Binding a helical surface of an Oligella isochorismatase

The chemical problem at this site on an isochorismatase from Oligella was to cover exposed methionine, leucine and phenylalanine side chains while satisfying the serine, threonine, glutamate and glutamine among them. Nonpolar groups favor burial, whereas polar groups need new partners when they lose their water.

The target sequence, possibly a single domain of the protein, was: MQEELINIVAKALEIAPEEIAVEDNLMVVGLHSLALMTITEQIAQRYNRPVSFAALMQNPTIQAWEQLLNS

The starting design, a 93-residue minibinder, was: DLKEFLEKAKELLEKVAKTNDIESAIPLIKFLEKLLKFEDAKEILYKILEWVEKYRKNSDIFNFVFAAAYYALYEKGEDKEEVRKEVKKFWKQ

Predicted structure:
């Protein structure tokens, strides 16, 4: 799951997956509103469930998003 | 009552405008996600657009608010093509 999330984020930000650590604050990495909208849509599609934009913004790390999706 | 919900959104928007941080935006976005899924949300979205235009140039936080509102409408499945047009128009500015 973490590797899949990293690839989704890296593609949306147009950076290499190696630039993202699972504990990184994605806002510091460069997450912007348009990218987050794309990321939210792709996560909802891939895991076939609705995803809250606010929930992703509240703790913007790969680790937190994995925990959200596993809960 | 829709009017009471819009007044609440206005209060939260004003708080975000004052503090300009993600922490103040989270309650607003959560409130909008609920409201936009409840009824025909286009009227609410246009009111948010008016406020976001005033602050957008000086605040990335309002861009996140805007994206959250459009995503809620898009996920709902209402008039997706119109929603996509509005998103593209907004981001070209």
């Amino acid at each position: 799951m973490q590797e899949e999330l990293i690839n989704i984020v890296a593609k949306a930000l147009e950076i290499a997956p190696e630039e993202i650590a699972v504990e990184d604050n994605l806002m510091v990495v460069g997450l912007h509103s348009l990218a987050l909208m794309t990321i939210t849509e792709q996560i909802a599609q891939r895991y076939n469930r609705p995803v809250s934009f606010a929930a992703l913004m509240q703790n913007p790390t790969i680790q937190a998003w994995e925990q959200l999706l596993n809960s | 009552d829709l009017k009471e919900f819009l007044e609440k959104a206005k209060e939260l928007l004003e708080k975000v405008a004052k503090t300009n941080d993600i922490e103040s935006a989270i309650p607003l976005i959560k409130f909008l996600e609920k409201l936009l899924k409840f009824e025909d949300a286009k009227e609410i979205l246009y009111k948010i657009l008016e406020w976001v235009e005033k602050y957008r140039k000086n605040s990335d936080i309002f861009n996140f608010v805007f994206a959250a509102a459009y995503y809620a409408l898009y996920e709902k499945g209402e008039d997706k093509e119109e929603v996509r047009k509005e998103v593209k128009k907004f981001w070209k500015q």

All structures and binding outcomes here came from computation, and none was measured. Each design was built on the best one so far, the incumbent, and compared with it. At the start, binder helix 2 lay against target Ala54 and Met57, helix 4 spanned the surface from target Met27 to Phe53, and helix 5 met target Leu34 and Met37. Mutations always refer to the binder.

1. For Ala67→Trp with Ala68→Phe, the prediction was weaker binding. Both helix 4 alanines had rested against target Phe53, and Ala67 also against Ser33. With the rings in place, no reliable binding pose emerged. There may have been too little room for one or both, and the starting design remained the incumbent.

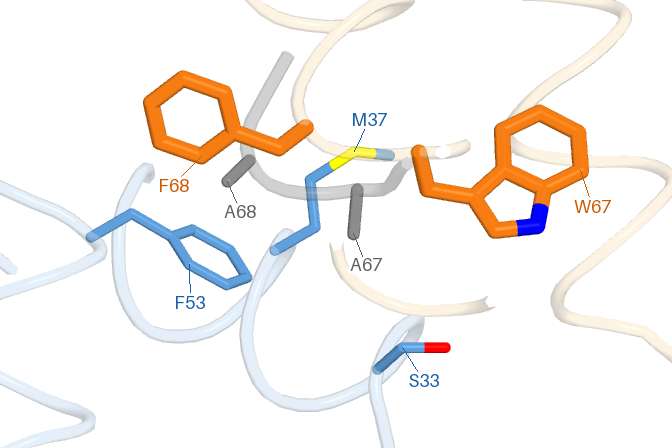
Ala67→Trp and Ala68→Phe, overlaid on the earlier pose near target Ser33, Met37 and Phe53, with old side chains gray, new ones orange and target residues blue. Dashes in these pictures mark polar contacts in a single prediction; the text follows the consensus of the predictions, so the two can differ.

2. In the Lys30→Arg and Tyr70→Met variant, predicted recognition of the target improved. On helix 2, arginine kept the lysine's contact with target Ala54 and added a hydrogen bond to Gln58. Position 70 made no lasting target contact either way. Elsewhere, binder Lys80 formed a salt bridge with target Glu41, while binder Tyr74 lost its packing there. The new polar contacts may have helped, though neither mutation was tested alone. Both were carried forward.

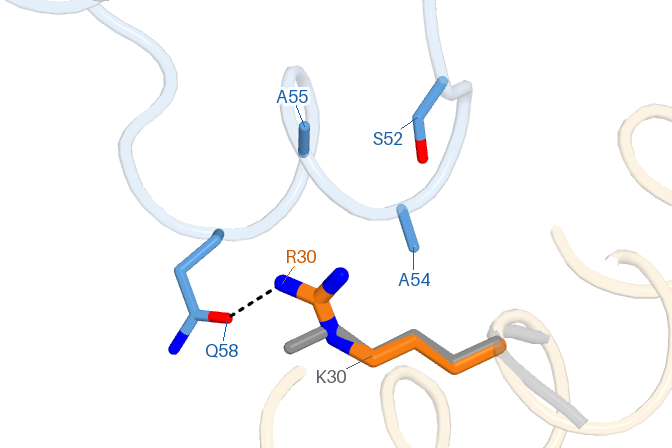
Lys30→Arg beside target Ser52, Ala54, Ala55 and Gln58.

3. With Lys34→Glu and Asn63→Thr, computed affinity increased. Asn63 on helix 4 had only grazed target Ser33, whereas threonine hydrogen-bonded to it. Position 34 stayed clear of the target. The hydroxyl pairing was a plausible contributor, but it was not isolated, and other contacts disappeared, including a salt bridge from binder Arg84 to target Glu41. This design became the incumbent.

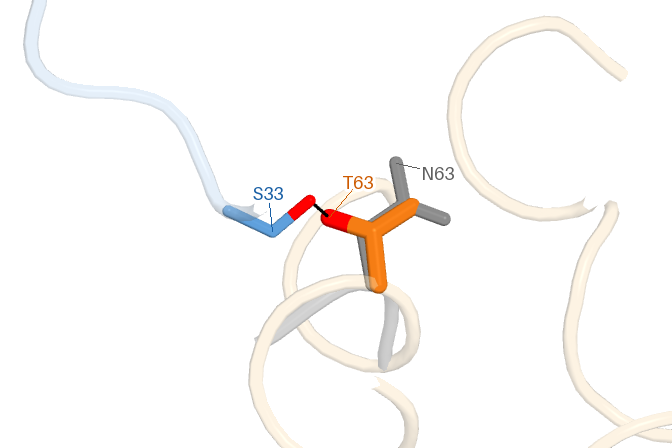
Asn63→Thr beside target Ser33.

4. Thr63→Gln with Phe64→Met was flagged as probably far looser than the incumbent. Glutamine lost the hydrogen bond to target Ser33. Phe64, on helix 4, had nestled among target Met27, His32, Ser33, Leu36 and Met57. Methionine touched all of these and Leu31 too, but a flexible chain may have filled the space less well than a rigid ring. The pair was discarded.

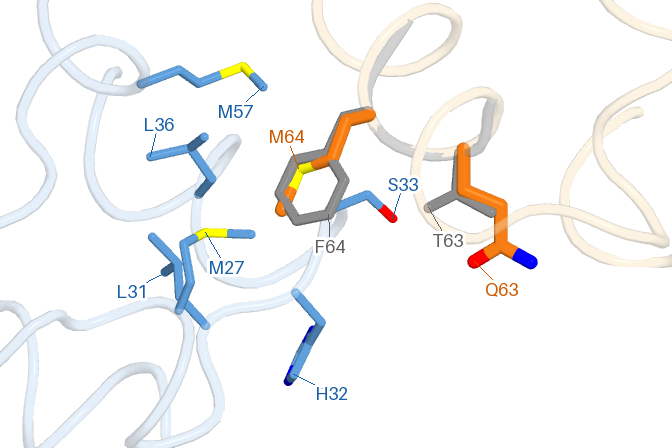
Phe64→Met and Thr63→Gln among target Met27, Leu31, His32, Ser33, Leu36 and Met57.

5. What Arg84→Trp did, in the model, was boost binding greatly. On helix 5, arginine had packed against target Met37 and hydrogen-bonded to Thr38. Tryptophan preserved both interactions and extended the packing to Thr38 and Glu41. Its indole likely suited this mixed surface by combining a broad nonpolar face with a hydrogen-bond donor. Although binder Thr63 lost its bond to target Ser33, the mutation was adopted.

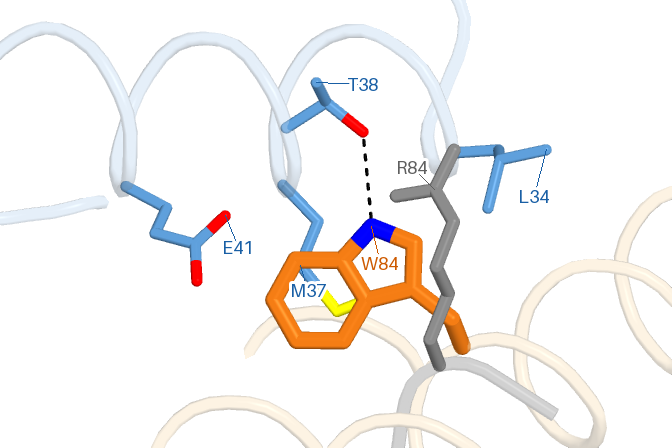
Arg84→Trp against target Leu34, Met37, Thr38 and Glu41.

6. The forecast for Tyr71→Phe with Tyr74→Leu was much weaker binding. On helix 4, Tyr71 had lain against target Met37, Thr40, Glu41 and Phe53, but phenylalanine retained only Thr40 and Glu41. Leucine could not replace the hydrogen bond from Tyr74 to Glu41 and only brushed the target. Removing both hydroxyls beside a carboxylate probably hurt, as may the lost packing. The incumbent stood.

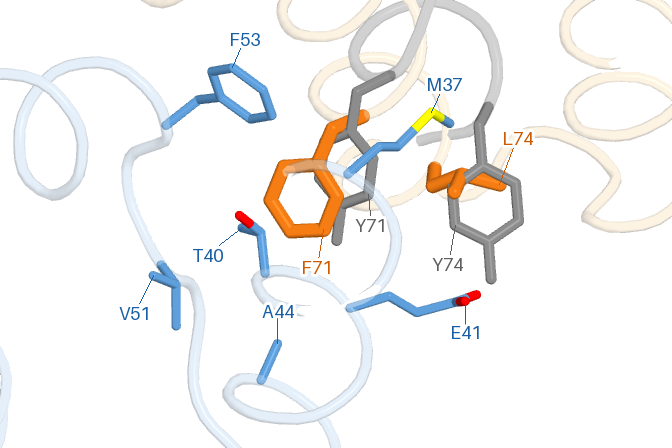
Tyr71→Phe and Tyr74→Leu near target Met37, Thr40, Glu41 and Phe53.

7. In the Ile26→Thr and Phe64→Tyr variant, modelled recognition was about equal to the incumbent's. Threonine, on helix 2, largely withdrew from target Ala54, Met57 and Gln58. Tyrosine kept the phenylalanine's packing and added a hydrogen bond to the backbone of target Leu31. Either both mutations were tolerated or a gain offset a loss. Neither was kept.

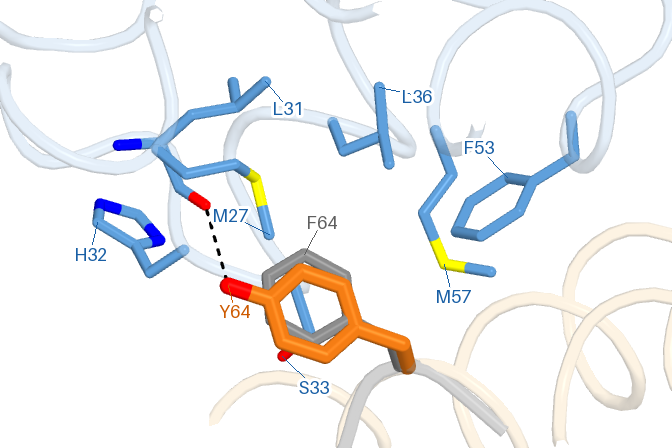
Phe64→Tyr among target Met27, Leu31, His32, Leu36 and Met57.

8. The Lys88→Met variant's predicted affinity was essentially maintained. Both side chains packed against target Leu34 from helix 5. The lysine's hydrocarbon stem apparently supplied what this contact needed, so removing the charge offered no clear advantage. Lys88 stayed.

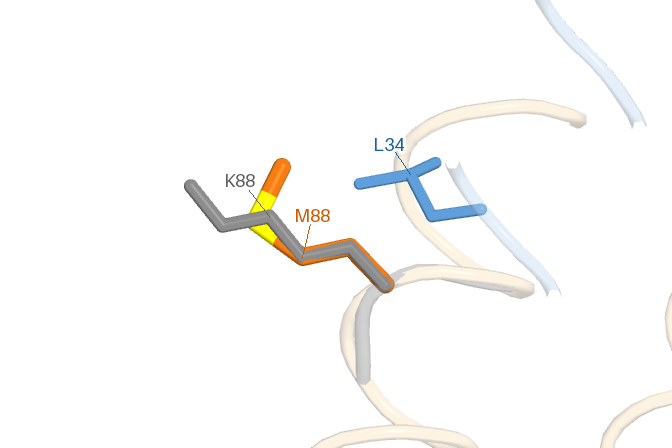
Lys88→Met beside target Leu34.

9. Arg30→Leu with Ala67→Gln was flagged as much looser in prediction, and no dependable pose was found. Leucine could not offer the arginine's hydrogen bond to target Gln58. Glutamine put a longer, polar chain where a methyl group had met target Ser33 and Phe53. Either could have contributed, and both were dropped.

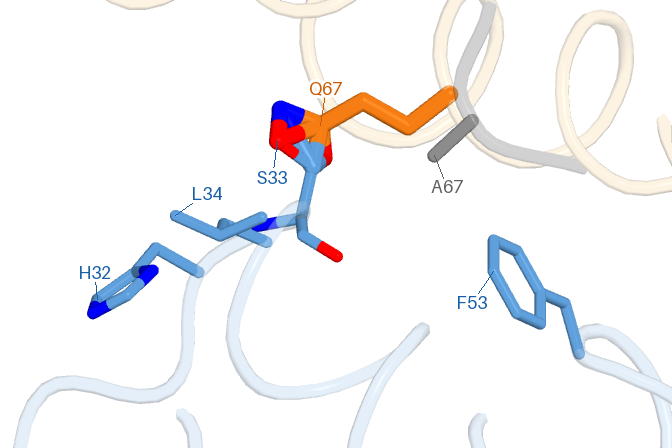
Ala67→Gln near target His32, Ser33, Leu34 and Phe53.

10. What Ile26→Leu with Ala67→Val did was sharply reduce predicted binding. Leucine touched the same target residues as isoleucine, and valine added Met37 to the alanine's contacts. However, binder Ile29 and Glu33 lost their packing on target Phe53, and binder Trp84 its hydrogen bond to target Thr38. The branched valine may have wedged the surfaces out of register, though the leucine could not be cleared of blame. The incumbent was unchanged.

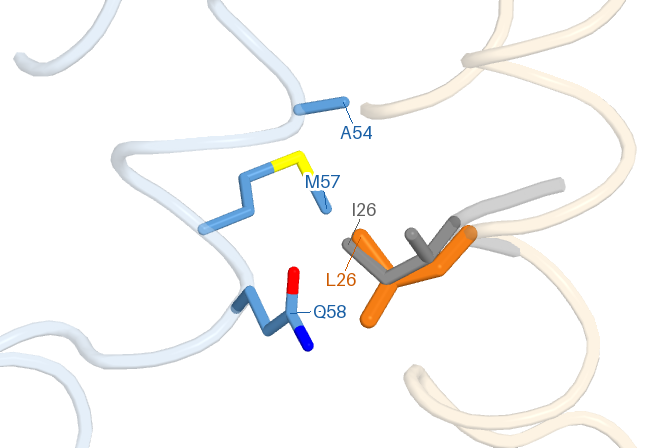
Ile26→Leu against target Ala54, Met57 and Gln58.

11. The expectation for Ile29→Leu with Tyr71→Lys was far weaker binding. On helix 2, leucine kept target Ala54 and Met57 but lost Phe53. Lysine retained Phe53 and hydrogen-bonded to the backbone of target Val51, while giving up Met37, Thr40 and Glu41. That bond was probably poor compensation for the cover a ring had provided. The design was set aside.

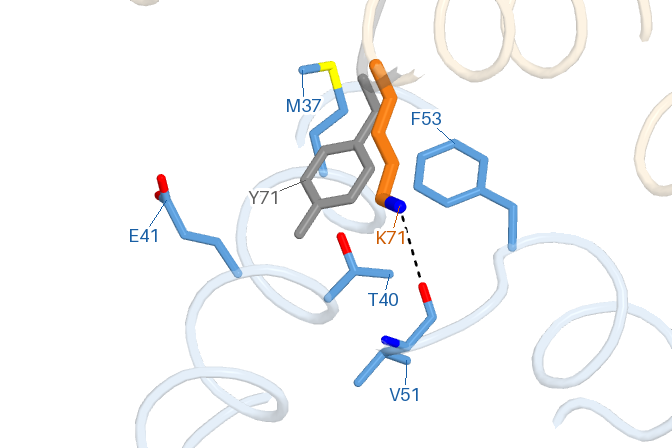
Tyr71→Lys near target Met37, Thr40, Glu41, Val51 and Phe53.

12. In the Phe64→Glu variant, computed recognition was far poorer than in the incumbent, with no credible pose. This lone mutation put a carboxylate where a ring had packed among target Met27, Leu36 and Met57. Burying a charge in such nonpolar surroundings was likely costly, as was losing the ring. Phe64 was retained.

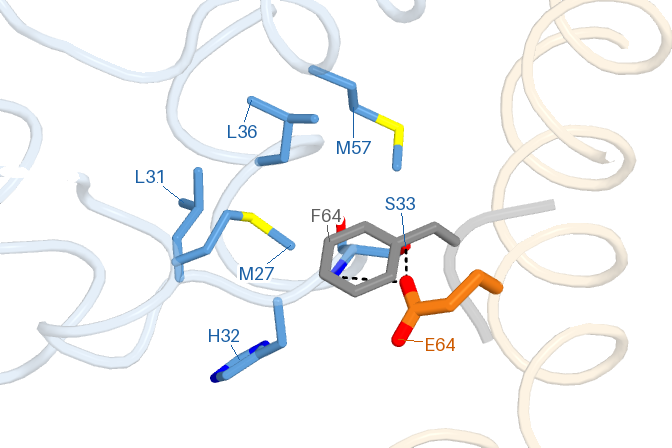
Phe64→Glu among target Met27, Leu31, His32, Ser33, Leu36 and Met57.

13. With Arg30→Phe and Val87→Ala, predicted affinity held roughly steady. Phenylalanine still touched target Ala54 but lacked the hydrogen bond to Gln58. On helix 5, alanine kept target Met37 and lost Leu34. The Gln58 bond therefore seemed dispensable, which pointed suspicion in design 9 toward the glutamine at 67. The incumbent was kept.

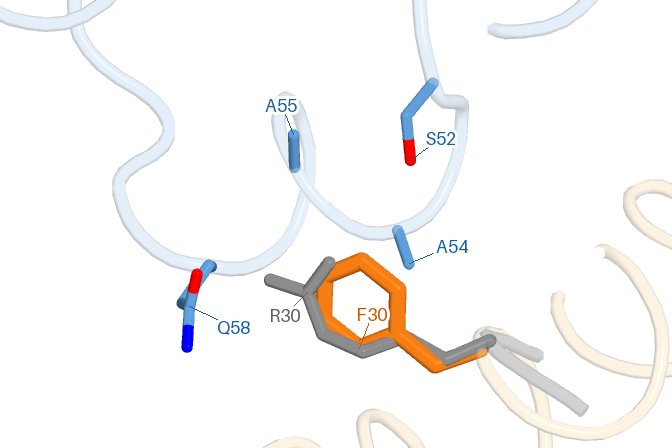
Arg30→Phe beside target Ser52, Ala54, Ala55 and Gln58.

14. Ile26→Val was flagged as probably indistinguishable from the incumbent. The shorter side chain kept target Gln58 but no longer reached Ala54 or Met57. Those contacts apparently contributed little from this position, in keeping with the threonine of design 7. Ile26 remained.

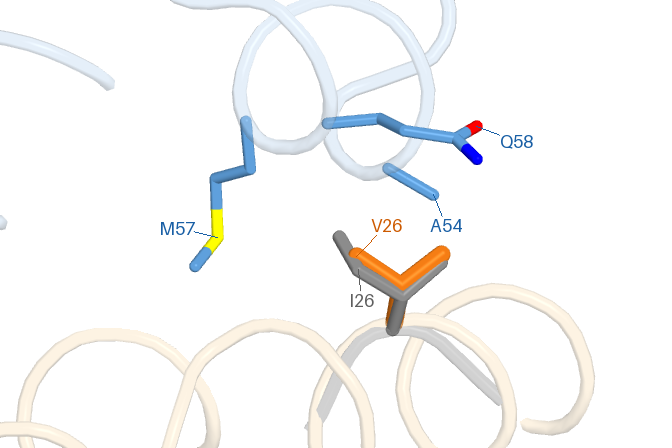
Ile26→Val near target Ala54, Met57 and Gln58.

15. What Phe64→His with Lys80→Met did was cut modelled binding heavily, leaving no trustworthy pose. Histidine offered a smaller, more polar ring to the patch around target Met27 and Leu36. Methionine, on helix 5, could not form the lysine's salt bridge with target Glu41. The two effects could not be separated, and neither mutation was adopted.

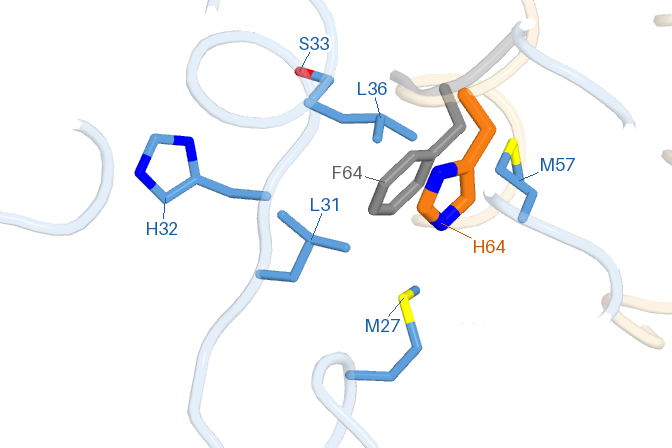
Phe64→His, overlaid on the earlier pose among target Met27, His32, Leu36 and Met57.

16. For Glu33→Arg with Tyr74→Asp, the prediction was much weaker binding, and the complex could not be placed with confidence. Glu33 on helix 2 had hydrogen-bonded to target Ser52 and the backbone of Phe53 and Ala54. Exposed amides at the start of a helix generally favor an acceptor, and arginine is a donor. Aspartate also put a negative charge near target Glu41, replacing the tyrosine's hydrogen bond. Both mismatches were plausible causes, and the incumbent stood.

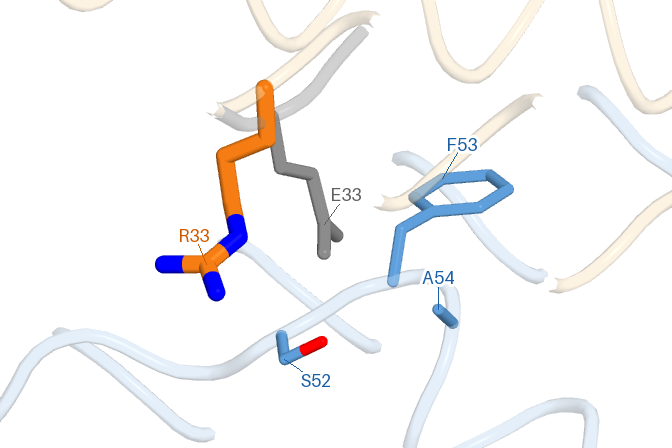
Glu33→Arg, overlaid on the earlier pose beside target Ser52, Phe53 and Ala54.

17. In the Ala68→Gly variant, predicted recognition improved over the incumbent. Alanine had pressed against target Phe53, which glycine scarcely touched. Binder Thr63 regained its hydrogen bond to target Ser33, while binder Glu33 lost packing on target Ser52 and Phe53 but kept its hydrogen bonds. The contacts did not clearly explain the gain, though removing the methyl group may have let helix 4 settle around Phe53. The mutation was carried forward.

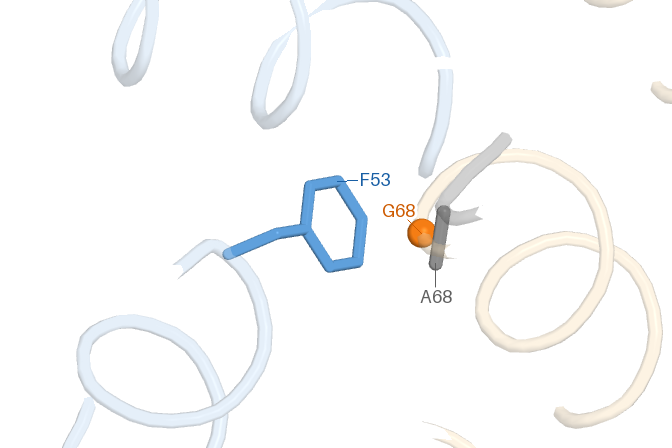
Ala68→Gly beside target Phe53.

18. With Ile26→Leu and Ala67→Met, computed affinity decreased steeply, and no convincing pose remained. Position 26 had faced target Ala54, Met57 and Gln58, and position 67 target Ser33 and Phe53. Even a flexible side chain may have been too large at 67, although the leucine again confounded the comparison. Both mutations were discarded.

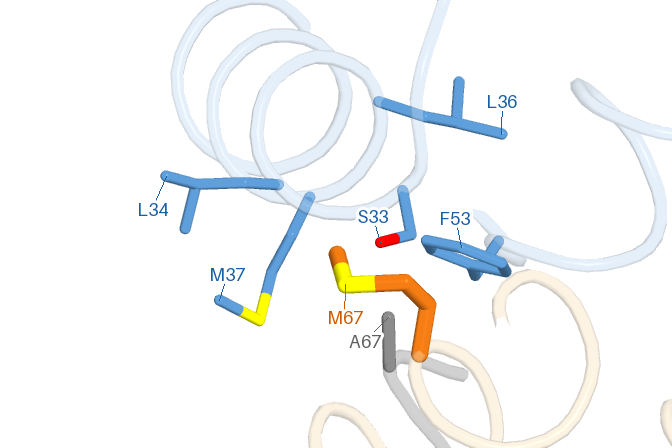
Ala67→Met, overlaid on the earlier pose near target Ser33, Leu34, Leu36, Met37 and Phe53.

The best design overall was design 17, which carried Lys30→Arg, Lys34→Glu, Asn63→Thr, Ala68→Gly, Tyr70→Met and Arg84→Trp. It was predicted to bind far better than the start, with a confidently modelled interface.

Its sequence was: DLKEFLEKAKELLEKVAKTNDIESAIPLIRFLEELLKFEDAKEILYKILEWVEKYRKNSDIFTFVFAGAMYALYEKGEDKEEVWKEVKKFWKQ

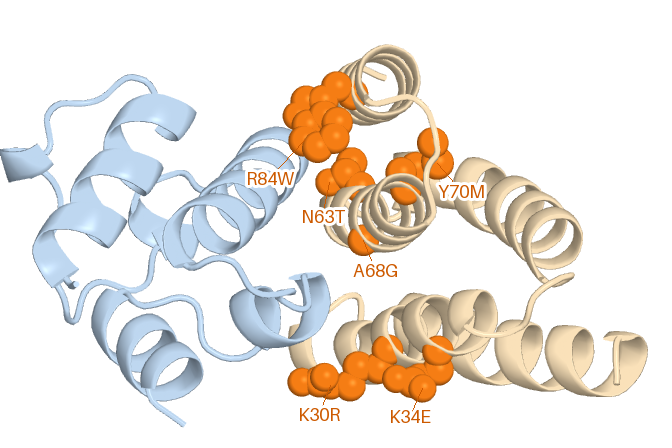
The final complex, with the target pale blue, the binder pale orange and side chains that differ from the start as orange spheres.

For this target, the predictions favored large rings at three binder positions: phenylalanine, or perhaps tyrosine, at 64 among target Met27, Leu36 and Met57; tyrosine at 71 across target Met37, Thr40 and Phe53; and tryptophan at 84 over target Met37 and Thr38. Next to target Phe53 they favored very small residues, alanine at 67 and glycine at 68.

The favored polar arrangement placed binder Glu33 at target Ser52 and the adjoining backbone, binder Tyr74 and Lys80 at target Glu41, and binder Thr63 at target Ser33, although the evidence for each came from paired mutations. Binder positions 26, 30, 87 and 88 accepted some substitutions with little predicted change.

The predictions argued against a charge or a small polar ring at 64, removing the tyrosines at 71 and 74, and reversing the charge at 33. They also argued against enlarging 67, since every design that did so fared worse, though always alongside a second mutation.